# Substitutions in an antibody Fv modelled against zinc D-Ala-D-Ala carboxypeptidase

The starting design is an antibody Fv positioned over a strand and adjoining loop of its target, zinc D-Ala-D-Ala carboxypeptidase. All structures and binding effects described here are computed, and none is an experimental result.

Target sequence: MNTAHFKEKEFACKCCGETKPNSELMAVLQLVRLHFNKPVVITSSYRCQKHNKAVGGASKSKHLEGIAADIQVKDIEPMEVYHLLDSIFPNHYGIGSYKTFTHIDVRPTKARW

Starting design: VH: QVQLQQSGAELMKPGASVKISCKATGYTFTDFLMEWVKQRPGHGLEWIGEINLNNGKINYNEKFKGKATFTADTSSNTAYMQLSSLTSEDSAVYYCARFPLFSSDEVYYWGQGTSVTVSS VL: DIKMTQSPSSMYASLGERVTITCKASQDVGHKLSWFQQKPGKSPKTLIYRASNLADGVPSRFSGSGSGQDYSLTISSLEYEDMGIYYCLQIFGKTDTFGSGTKLEIK

Folding the sequences together gives this model.
């Protein structure tokens, strides 16, 4: 599955190339791309068990489920991306701000960090 | 295997400028921020700022704007910090340290430090 | 800027003693806090990141805890090699800020 700005391969595990496509996640990232009108780089999305362990990911990480992405938006601070996502989706999804990227996952409940 | 090798000690006169180098080996240079930190004896550690080695974006501590200038040469895997208009307050050990752009494993890796002494 | 108040500024402790060093931030820093150790004559070294994650190769006697404004580094049983200066660092704000350091000496 693809959107106007995102290909399925951009969500693949970096170590093995396997994918767990998620249309809800891709639609969320399409909204981010349209809002900022800047390139969105997916630095990590689906992680297989091996890769998740190698990068220090949690055993229950939403990246293992294929519903998470760590993203960077060109020339936009991670906190600004966080605030956009929180404002659009105030009552659900997992959203986290890191020093160099923003995490988004499409869990049905609200989590913020 | 990962190494940040800084340039050697500098003895400088007041009002001069100095340029400290930080050469990276053993990893992908452009996957990191390069952090710069000042340490005066008895004053602890002070963050000067950082350069994103992937896109060139710079963030200075306001205290060091006009004092410090960051550059990098990706062809030589070397980051630089220039200090201008040196005074005795600039006498310190200066560190470079890398910080990952693409990982939540937020471990700093530090250079060996460069001593700058500004004579009175 | 976010101010980091680190306590104590220095301390003496005996081998095998439990040691706790604290940092208080002037505002909530969202677990975006690291701890560093600097042994005499050496560069700083990451001990803990994001408040409680132990860096690879750091002995398990080190642990970090805290949330909001209040953070602690604990050494469960002090060893001679733990002598040095300890710093916290917050990376929540636009300007990263270190605590003032805690000098740890063996008595």
């Amino acid at each position: 599955m693809n959107t106007a700005h995102f290909k399925e391969k951009e969500f693949a595990c970096k170590c093995c190339g396997e994918t767990k496509p998620n249309s809800e996640l891709m639609a969320v990232l399409q909204l981010v791309r349209l809002h900022f009108n800047k390139p969105v780089v997916i630095t990590s999305s689906y992680r297989c068990q091996k890769h998740n362990k190698a990068v220090g990911g949690a055993s229950k990480s939403k990246h293992l489920e294929g519903i998470a992405a760590d993203i960077q938006v060109k020339d936009i601070e991670p906190m600004e991306v966080y605030h956009l996502l929180d404002s659009i989706f105030p009552n659900h999804y997992g959203i986290g701000s890191y020093k160099t990227f923003t995490h988004i996952d499409v869990r049905p409940t609200k989590a913020r960090w | 295997q990962v190494q940040l090798q800084q340039s050697g000690a500098e003895l400088m006169k007041p009002g001069a400028s100095v340029k400290i180098s930080c050469k990276a080996t053993g990893y992908t240079f452009t996957d990191f921020l390069m952090e710069w930190v000042k340490q005066r004896p008895g004053h602890g550690l002070e963050w000067i700022g950082e350069i994103n080695l992937n896109n060139g974006k710079i963030n200075y501590n306001e205290k060091f704007k006009g004092k410090a200038t960051f550059t990098a040469d990706t062809s030589s895997n070397t980051a630089y910090m220039q200090l201008s208009s040196l005074t005795s307050e600039d006498s310190a050990v200066y560190y470079c340290a890398r910080f990952p752009l693409f990982s939540s494993d937020e471990v700093y890796y530090w250079g060996q430090g460069t001593s700058v002494t500004v004579s009175s | 800027d976010i101010k980091m108040t680190q306590s104590p500024s220095s301390m003496y402790a005996s081998l095998g003693e439990r040691v706790t060093i604290t940092c208080k931030a002037s505002q909530d820093v969202g677990h975006k806090l690291s701890w560093f150790q600097q042994k005499p004559g050496k560069s700083p070294k990451t001990l803990i990141y994001r408040a409680s994650n132990l860096a690879d190769g750091v002995p398990s006697r080190f642990s970090g805890s805290g949330s909001g404004q209040d953070y602690s580094l604990t050494i469960s049983s002090l060893e001679y090699e733990d002598m040095g200066i300890y710093y916290c660092l917050q990376i929540f704000g636009k300007t990263d800020t270190f605590g003032s350091g805690t000098k740890l000496e063996i008595k």

Residues are numbered sequentially along each chain, without an antibody numbering scheme. The target loop residue K99 forms salt bridges with heavy-chain E35 and E50 and light-chain D96, and lies against light-chain I91. Heavy-chain L33 and F99 cover target K99 and T100, while heavy-chain L101 packs against T100 and hydrogen-bonds to it through its backbone. The preceding target strand, S97 and Y98, meets light-chain K32, with light-chain R50 and heavy-chain S104 also against Y98. Farther out, heavy-chain K57 pairs with target E77, heavy-chain F102 rests on target T43 and Q72, and light-chain F92 touches target M79.

Each trial is compared with the parent sequence, the best design up to that point.

## Trial 1: heavy-chain S104P and light-chain I91T

Heavy-chain S104P with light-chain I91T is predicted to be neutral. The CDR-H3 proline lies against target Y98 as the serine does, and the CDR-L3 threonine keeps the isoleucine's contact with target K99. Heavy-chain E106 gains packing against Y98 and a hydrogen bond to the K99 backbone, but these bring no clear advantage, and the parent sequence is unchanged.

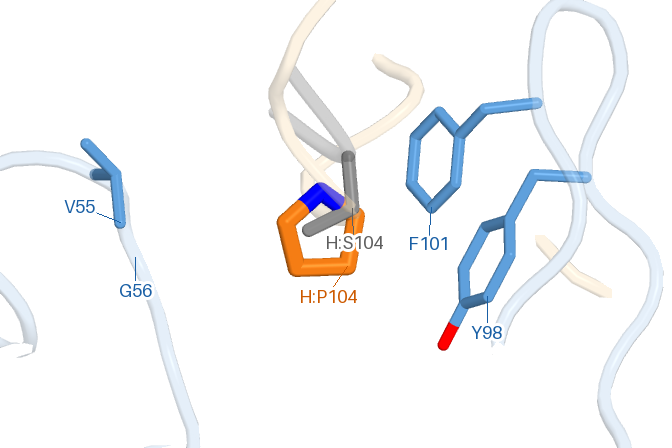
Heavy-chain S104P is shown with the old side chain in gray, the new one in orange and target V55, G56, Y98 and F101 in blue. Each close-up shows one of several predicted models, with close polar atoms joined by dashes; the discussion ignores those that don't recur across predictions.

## Trial 2: heavy-chain L33V and E35L

Combining heavy-chain L33V and E35L in CDR-H1 is predicted to be strongly deleterious, and no reliable binding pose emerges. Valine shortens a side chain that covers target K99 and T100, while leucine replaces a carboxylate paired with K99. Leaving the lysine's charge less well compensated is a plausible cause, although the two effects cannot be separated.

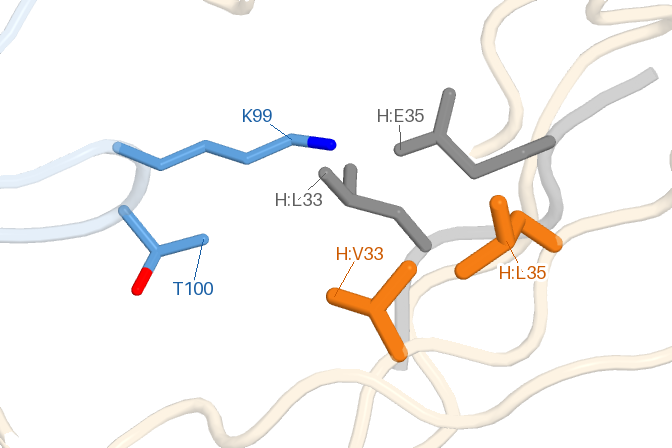
Heavy-chain L33V and E35L are shown with target K99 and T100.

## Trial 3: heavy-chain E50P and L101S

Heavy-chain E50P together with L101S is predicted to be highly deleterious, leaving the complex poorly defined. Proline removes the CDR-H2 salt bridge to target K99 and may distort the local backbone. Serine offers less nonpolar surface than the CDR-H3 leucine that lies against target T100. Either change could be responsible.

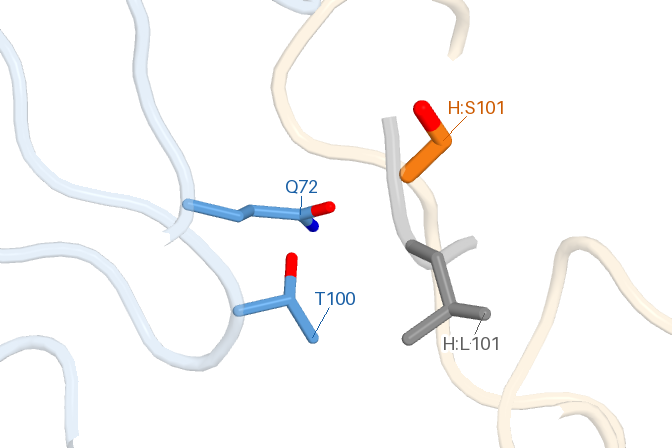
Heavy-chain L101S is overlaid on the earlier design's pose, beside target Q72 and T100.

## Trial 4: heavy-chain E106D and light-chain F92I

A strongly deleterious effect is predicted for heavy-chain E106D with light-chain F92I, and the Fv cannot be placed with confidence. In the parent sequence, E106 only grazes target Y98 and K99, while F92 lies against M79 on a target helix. Both substitutions preserve general chemical character, so reach and shape may matter at one or both positions.

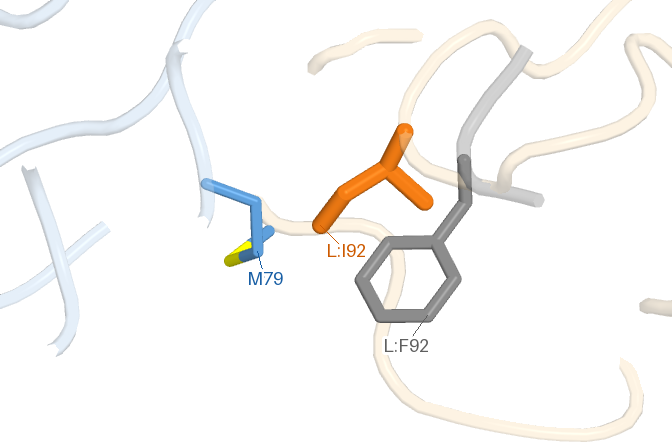
Light-chain F92I is shown with target M79.

## Trial 5: heavy-chain P100Q

Heavy-chain P100Q alone is predicted to be severely deleterious, with no dependable pose. The proline makes only marginal contact with target T100, so direct contacts do not explain the loss. Its ring may instead hold CDR-H3 in a shape that presents the neighbouring heavy-chain F99 and L101 to the target.

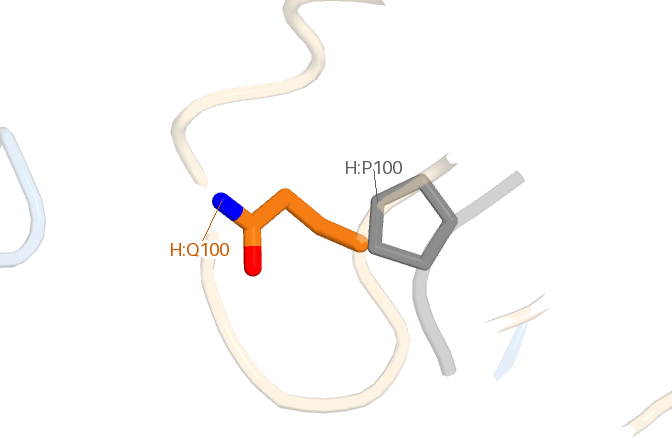
Heavy-chain P100Q is shown, with no target residue near enough to be drawn.

## Trial 6: light-chain G30L and K32N

Light-chain G30L and K32N, both in CDR-L1, are together predicted to be beneficial. The glycine has no persistent target contact, whereas leucine reaches Y82 on a target helix. The lysine packs against target S97 and Y98 and hydrogen-bonds to the S97 backbone; the shorter asparagine gives up that packing but still hydrogen-bonds to S97.

Light-chain R50 also gains a hydrogen bond to the S97 backbone, and light-chain F92 now touches S97. The benefit may come from the added hydrophobic contact, a closer fit around the strand, or both. This variant becomes the parent sequence.

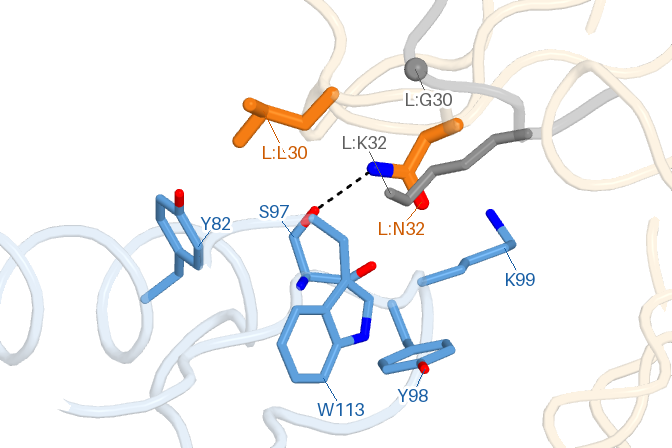
Light-chain G30L and K32N are shown with target Y82, S97, Y98, K99 and W113.

## Trial 7: light-chain D96G

Light-chain D96G is predicted to be strongly deleterious and yields no credible complex. Glycine eliminates the CDR-L3 salt bridge to target K99 and adds backbone flexibility. As the only substitution here, it suggests that the remaining heavy-chain glutamates are insufficient to anchor the lysine.

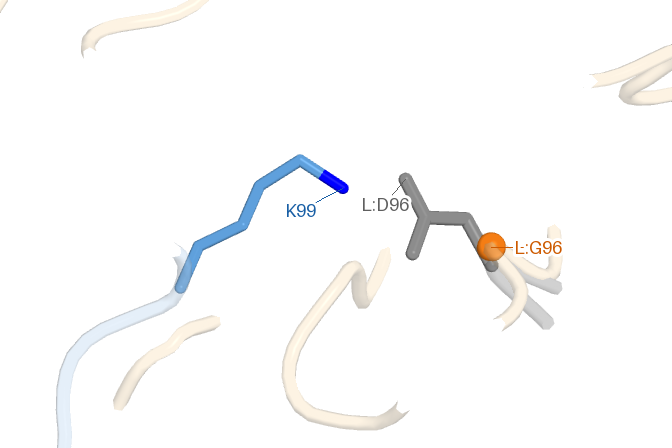
Light-chain D96G is overlaid on the earlier design's pose, next to target K99.

## Trial 8: heavy-chain S104P and light-chain I91T

In the parent sequence carrying light-chain L30 and N32, heavy-chain S104P with light-chain I91T is predicted to be beneficial. As in trial 1, the new residues retain contact with target Y98 and K99, respectively, and heavy-chain E106 engages Y98 and the K99 backbone. This time light-chain L30 also gains packing against target S97.

The differing outcomes suggest that the pair's value depends on the altered CDR-L1, perhaps because the two chains now fit the strand better together. Both substitutions are carried forward.

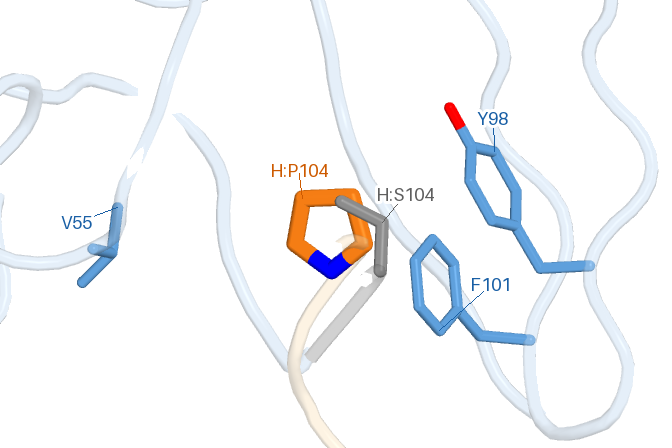
Heavy-chain S104P is shown with target V55, Y98 and F101.

## Trial 9: heavy-chain Y108F and light-chain R50V

Pairing heavy-chain Y108F with light-chain R50V is predicted to be highly deleterious, and the binding pose becomes uncertain. Y108, which loses its hydroxyl, has only a glancing contact with target K99. R50, in CDR-L2, hydrogen-bonds to the target S97 backbone and lies along Y98. Valine lacks both its reach and its side-chain donors, although an effect of Y108F cannot be excluded.

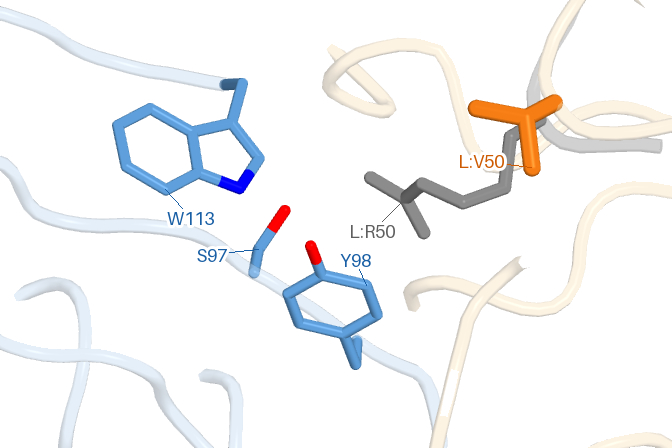
Light-chain R50V is overlaid on the earlier design's pose, with target S97, Y98 and W113.

## Trial 10: heavy-chain F99T

Heavy-chain F99T is predicted to be deleterious. Phenylalanine covers target K99 and T100, whereas threonine reaches only K99. The backbone hydrogen bond to T100 shifts from heavy-chain L101 to F102, which also gains packing against target Q72. The aromatic ring therefore seems to fill space and keep CDR-H3 aligned with the target loop.

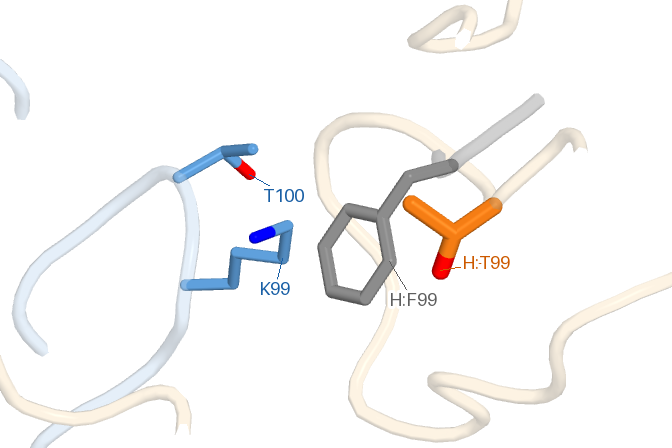
Heavy-chain F99T is shown with target K99 and T100.

## Trial 11: light-chain N32I and T91S

Light-chain N32I with T91S is predicted to be severely deleterious, giving no trustworthy pose. Isoleucine cannot supply the asparagine's side-chain hydrogen bond to target S97, and serine removes a methyl group from a residue packed against target K99. Their individual contributions are unresolved.

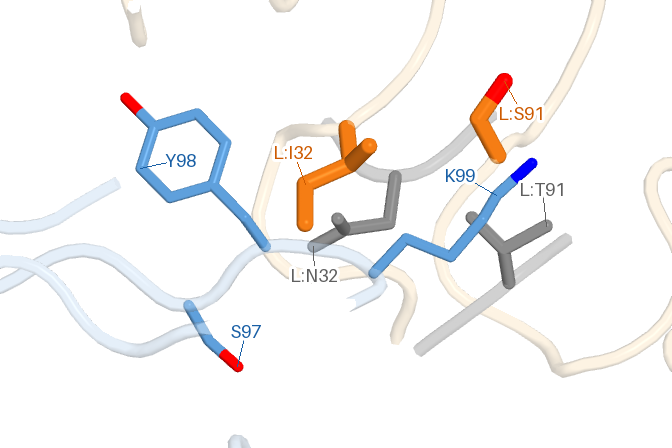
Light-chain N32I and T91S are shown with target S97, Y98 and K99.

## Trial 12: light-chain N32D

For light-chain N32D, the predicted effect is strongly deleterious. Aspartate still hydrogen-bonds to target S97, so contact loss does not account for the result. It is nearly the size of asparagine but is charged and lacks the amide donor, and partly burying a carboxylate against this strand may be costly.

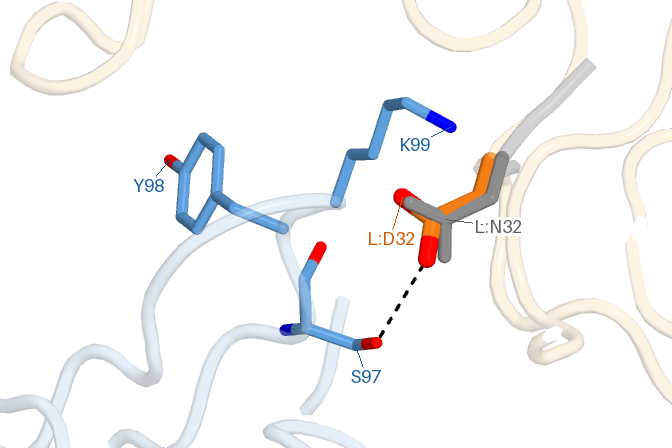
Light-chain N32D is shown with target S97, Y98 and K99.

## Trial 13: heavy-chain D105T

Heavy-chain D105T is predicted to be beneficial. The CDR-H3 aspartate brushes target V55, and threonine lightly touches both V55 and G56. So small a contact change hardly explains the gain, but a neutral side chain may suit this nonpolar edge better than a carboxylate. The substitution joins the parent sequence.

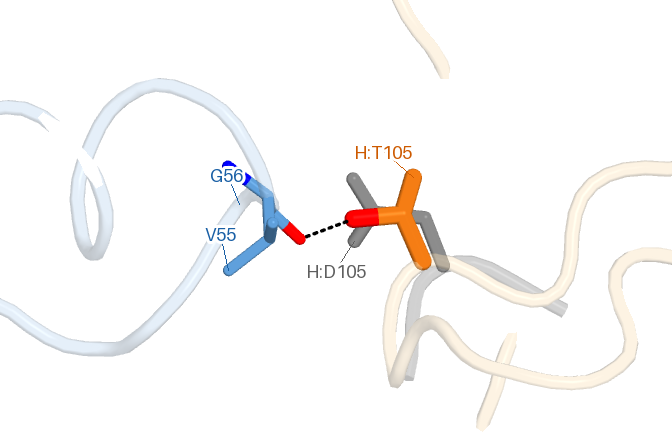
Heavy-chain D105T is shown with target V55 and G56.

## Trial 14: light-chain N53R

Light-chain N53R is predicted to be neutral. Neither side chain makes a lasting target contact from this CDR-L2 position, which probably explains why the added length and charge are tolerated. The parent sequence keeps asparagine.

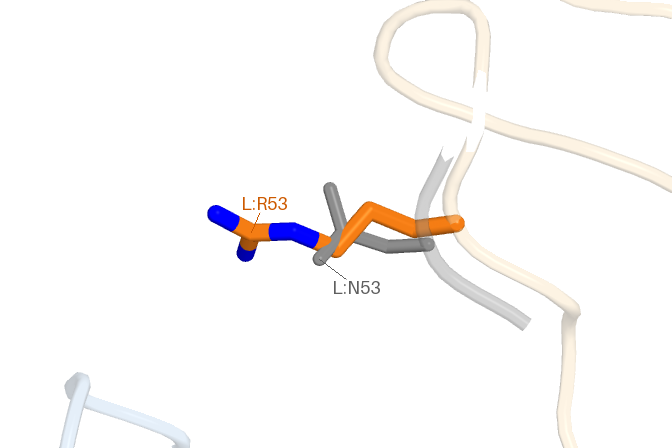
Light-chain N53R is shown, with no target residue within drawing range.

## Trial 15: heavy-chain E35N and L101M

Heavy-chain E35N combined with L101M is predicted to be strongly deleterious, and no well-defined pose remains. Asparagine is polar but cannot form the salt bridge to target K99. Methionine replaces a leucine that packs against target T100 and whose backbone hydrogen-bonds to Q72 and T100. Charge loss at heavy-chain position 35 would fit trial 2 as well, but neither trial isolates it.

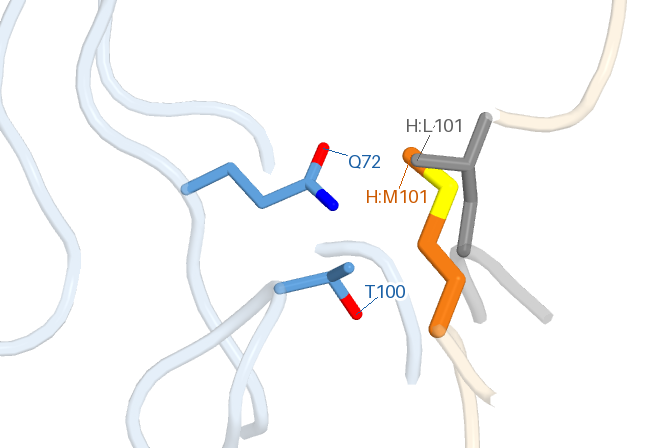
Heavy-chain L101M is overlaid on the earlier design's pose, near target Q72 and T100.

## Trial 16: light-chain R50T

A deleterious effect is predicted for light-chain R50T. The hydrogen bond to the target S97 backbone and the packing against Y98 both disappear, and new packing of light-chain N32 against S97 does not compensate. Threonine is polar but apparently too short to reach the strand, a limitation shared by the valine in trial 9.

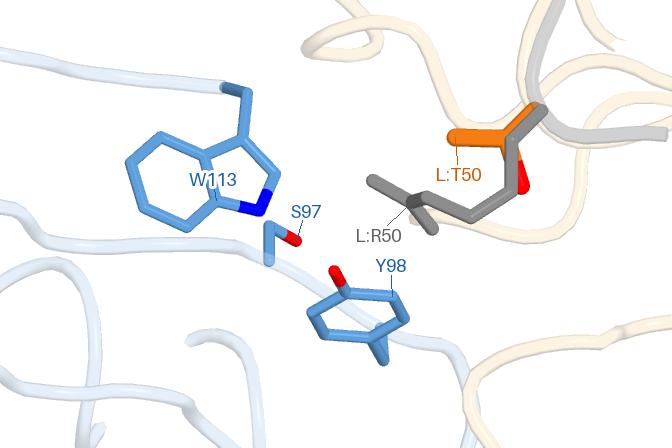
Light-chain R50T is shown with target S97, Y98 and W113.

## Trial 17: light-chain N32M

Light-chain N32M is predicted to be highly deleterious. Methionine packs against target S97, Y98 and K99 but loses the hydrogen bond to S97. Light-chain F92 also loses contact with S97, and light-chain K94 with target E77, suggesting that CDR-L3 is displaced. Broader nonpolar packing appears to be a poor replacement for the polar contact.

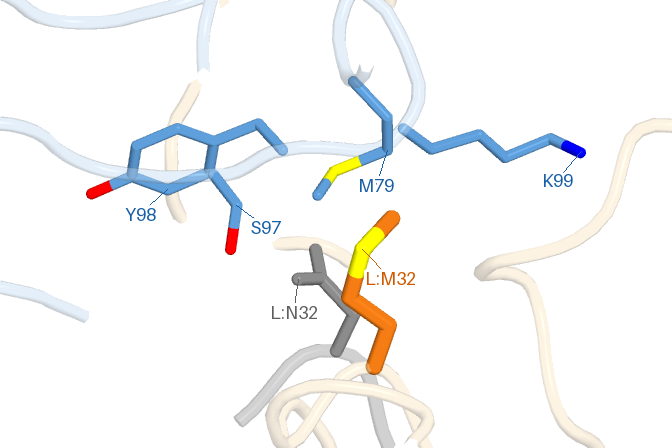
Light-chain N32M is shown with target M79, S97, Y98 and K99.

## The resulting design

The best design is that of trial 13, carrying heavy-chain S104P and D105T and light-chain G30L, K32N and I91T. It is predicted to be a large improvement on the starting design and has a confidently modelled interface.

Final design: VH: QVQLQQSGAELMKPGASVKISCKATGYTFTDFLMEWVKQRPGHGLEWIGEINLNNGKINYNEKFKGKATFTADTSSNTAYMQLSSLTSEDSAVYYCARFPLFSPTEVYYWGQGTSVTVSS VL: DIKMTQSPSSMYASLGERVTITCKASQDVLHNLSWFQQKPGKSPKTLIYRASNLADGVPSRFSGSGSGQDYSLTISSLEYEDMGIYYCLQTFGKTDTFGSGTKLEIK

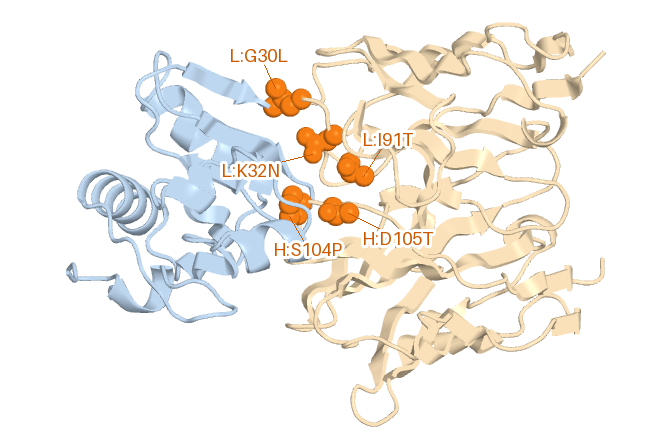
The whole final complex is shown with the target in pale blue, the Fv in pale orange and the side chains that differ from the start as orange spheres.

## What the predictions favor against this target

The predictions favor an acidic pocket around target K99, formed by heavy-chain E35 and E50 and light-chain D96. Every variant lacking one of these carboxylates fares far worse, although only D96 is tested alone. Aromatic heavy-chain F99 and aliphatic L33 and L101 cover the K99–T100 loop, with heavy-chain P100 probably maintaining the shape of CDR-H3.

The target S97–Y98 strand appears to need a hydrogen-bond donor at light-chain position 32, with asparagine in the best design, and the long reach of light-chain R50. Light-chain L30 and F92 provide hydrophobic contact with target Y82 and M79, respectively. Heavy-chain P104 and light-chain T91 help as a pair once CDR-L1 is altered, and neutral threonine is preferred to aspartate at heavy-chain position 105, beside target V55.

The predictions argue against removing acids around target K99, shrinking heavy-chain F99 or light-chain R50, replacing heavy-chain P100, and putting an acidic or nonpolar side chain at light-chain position 32.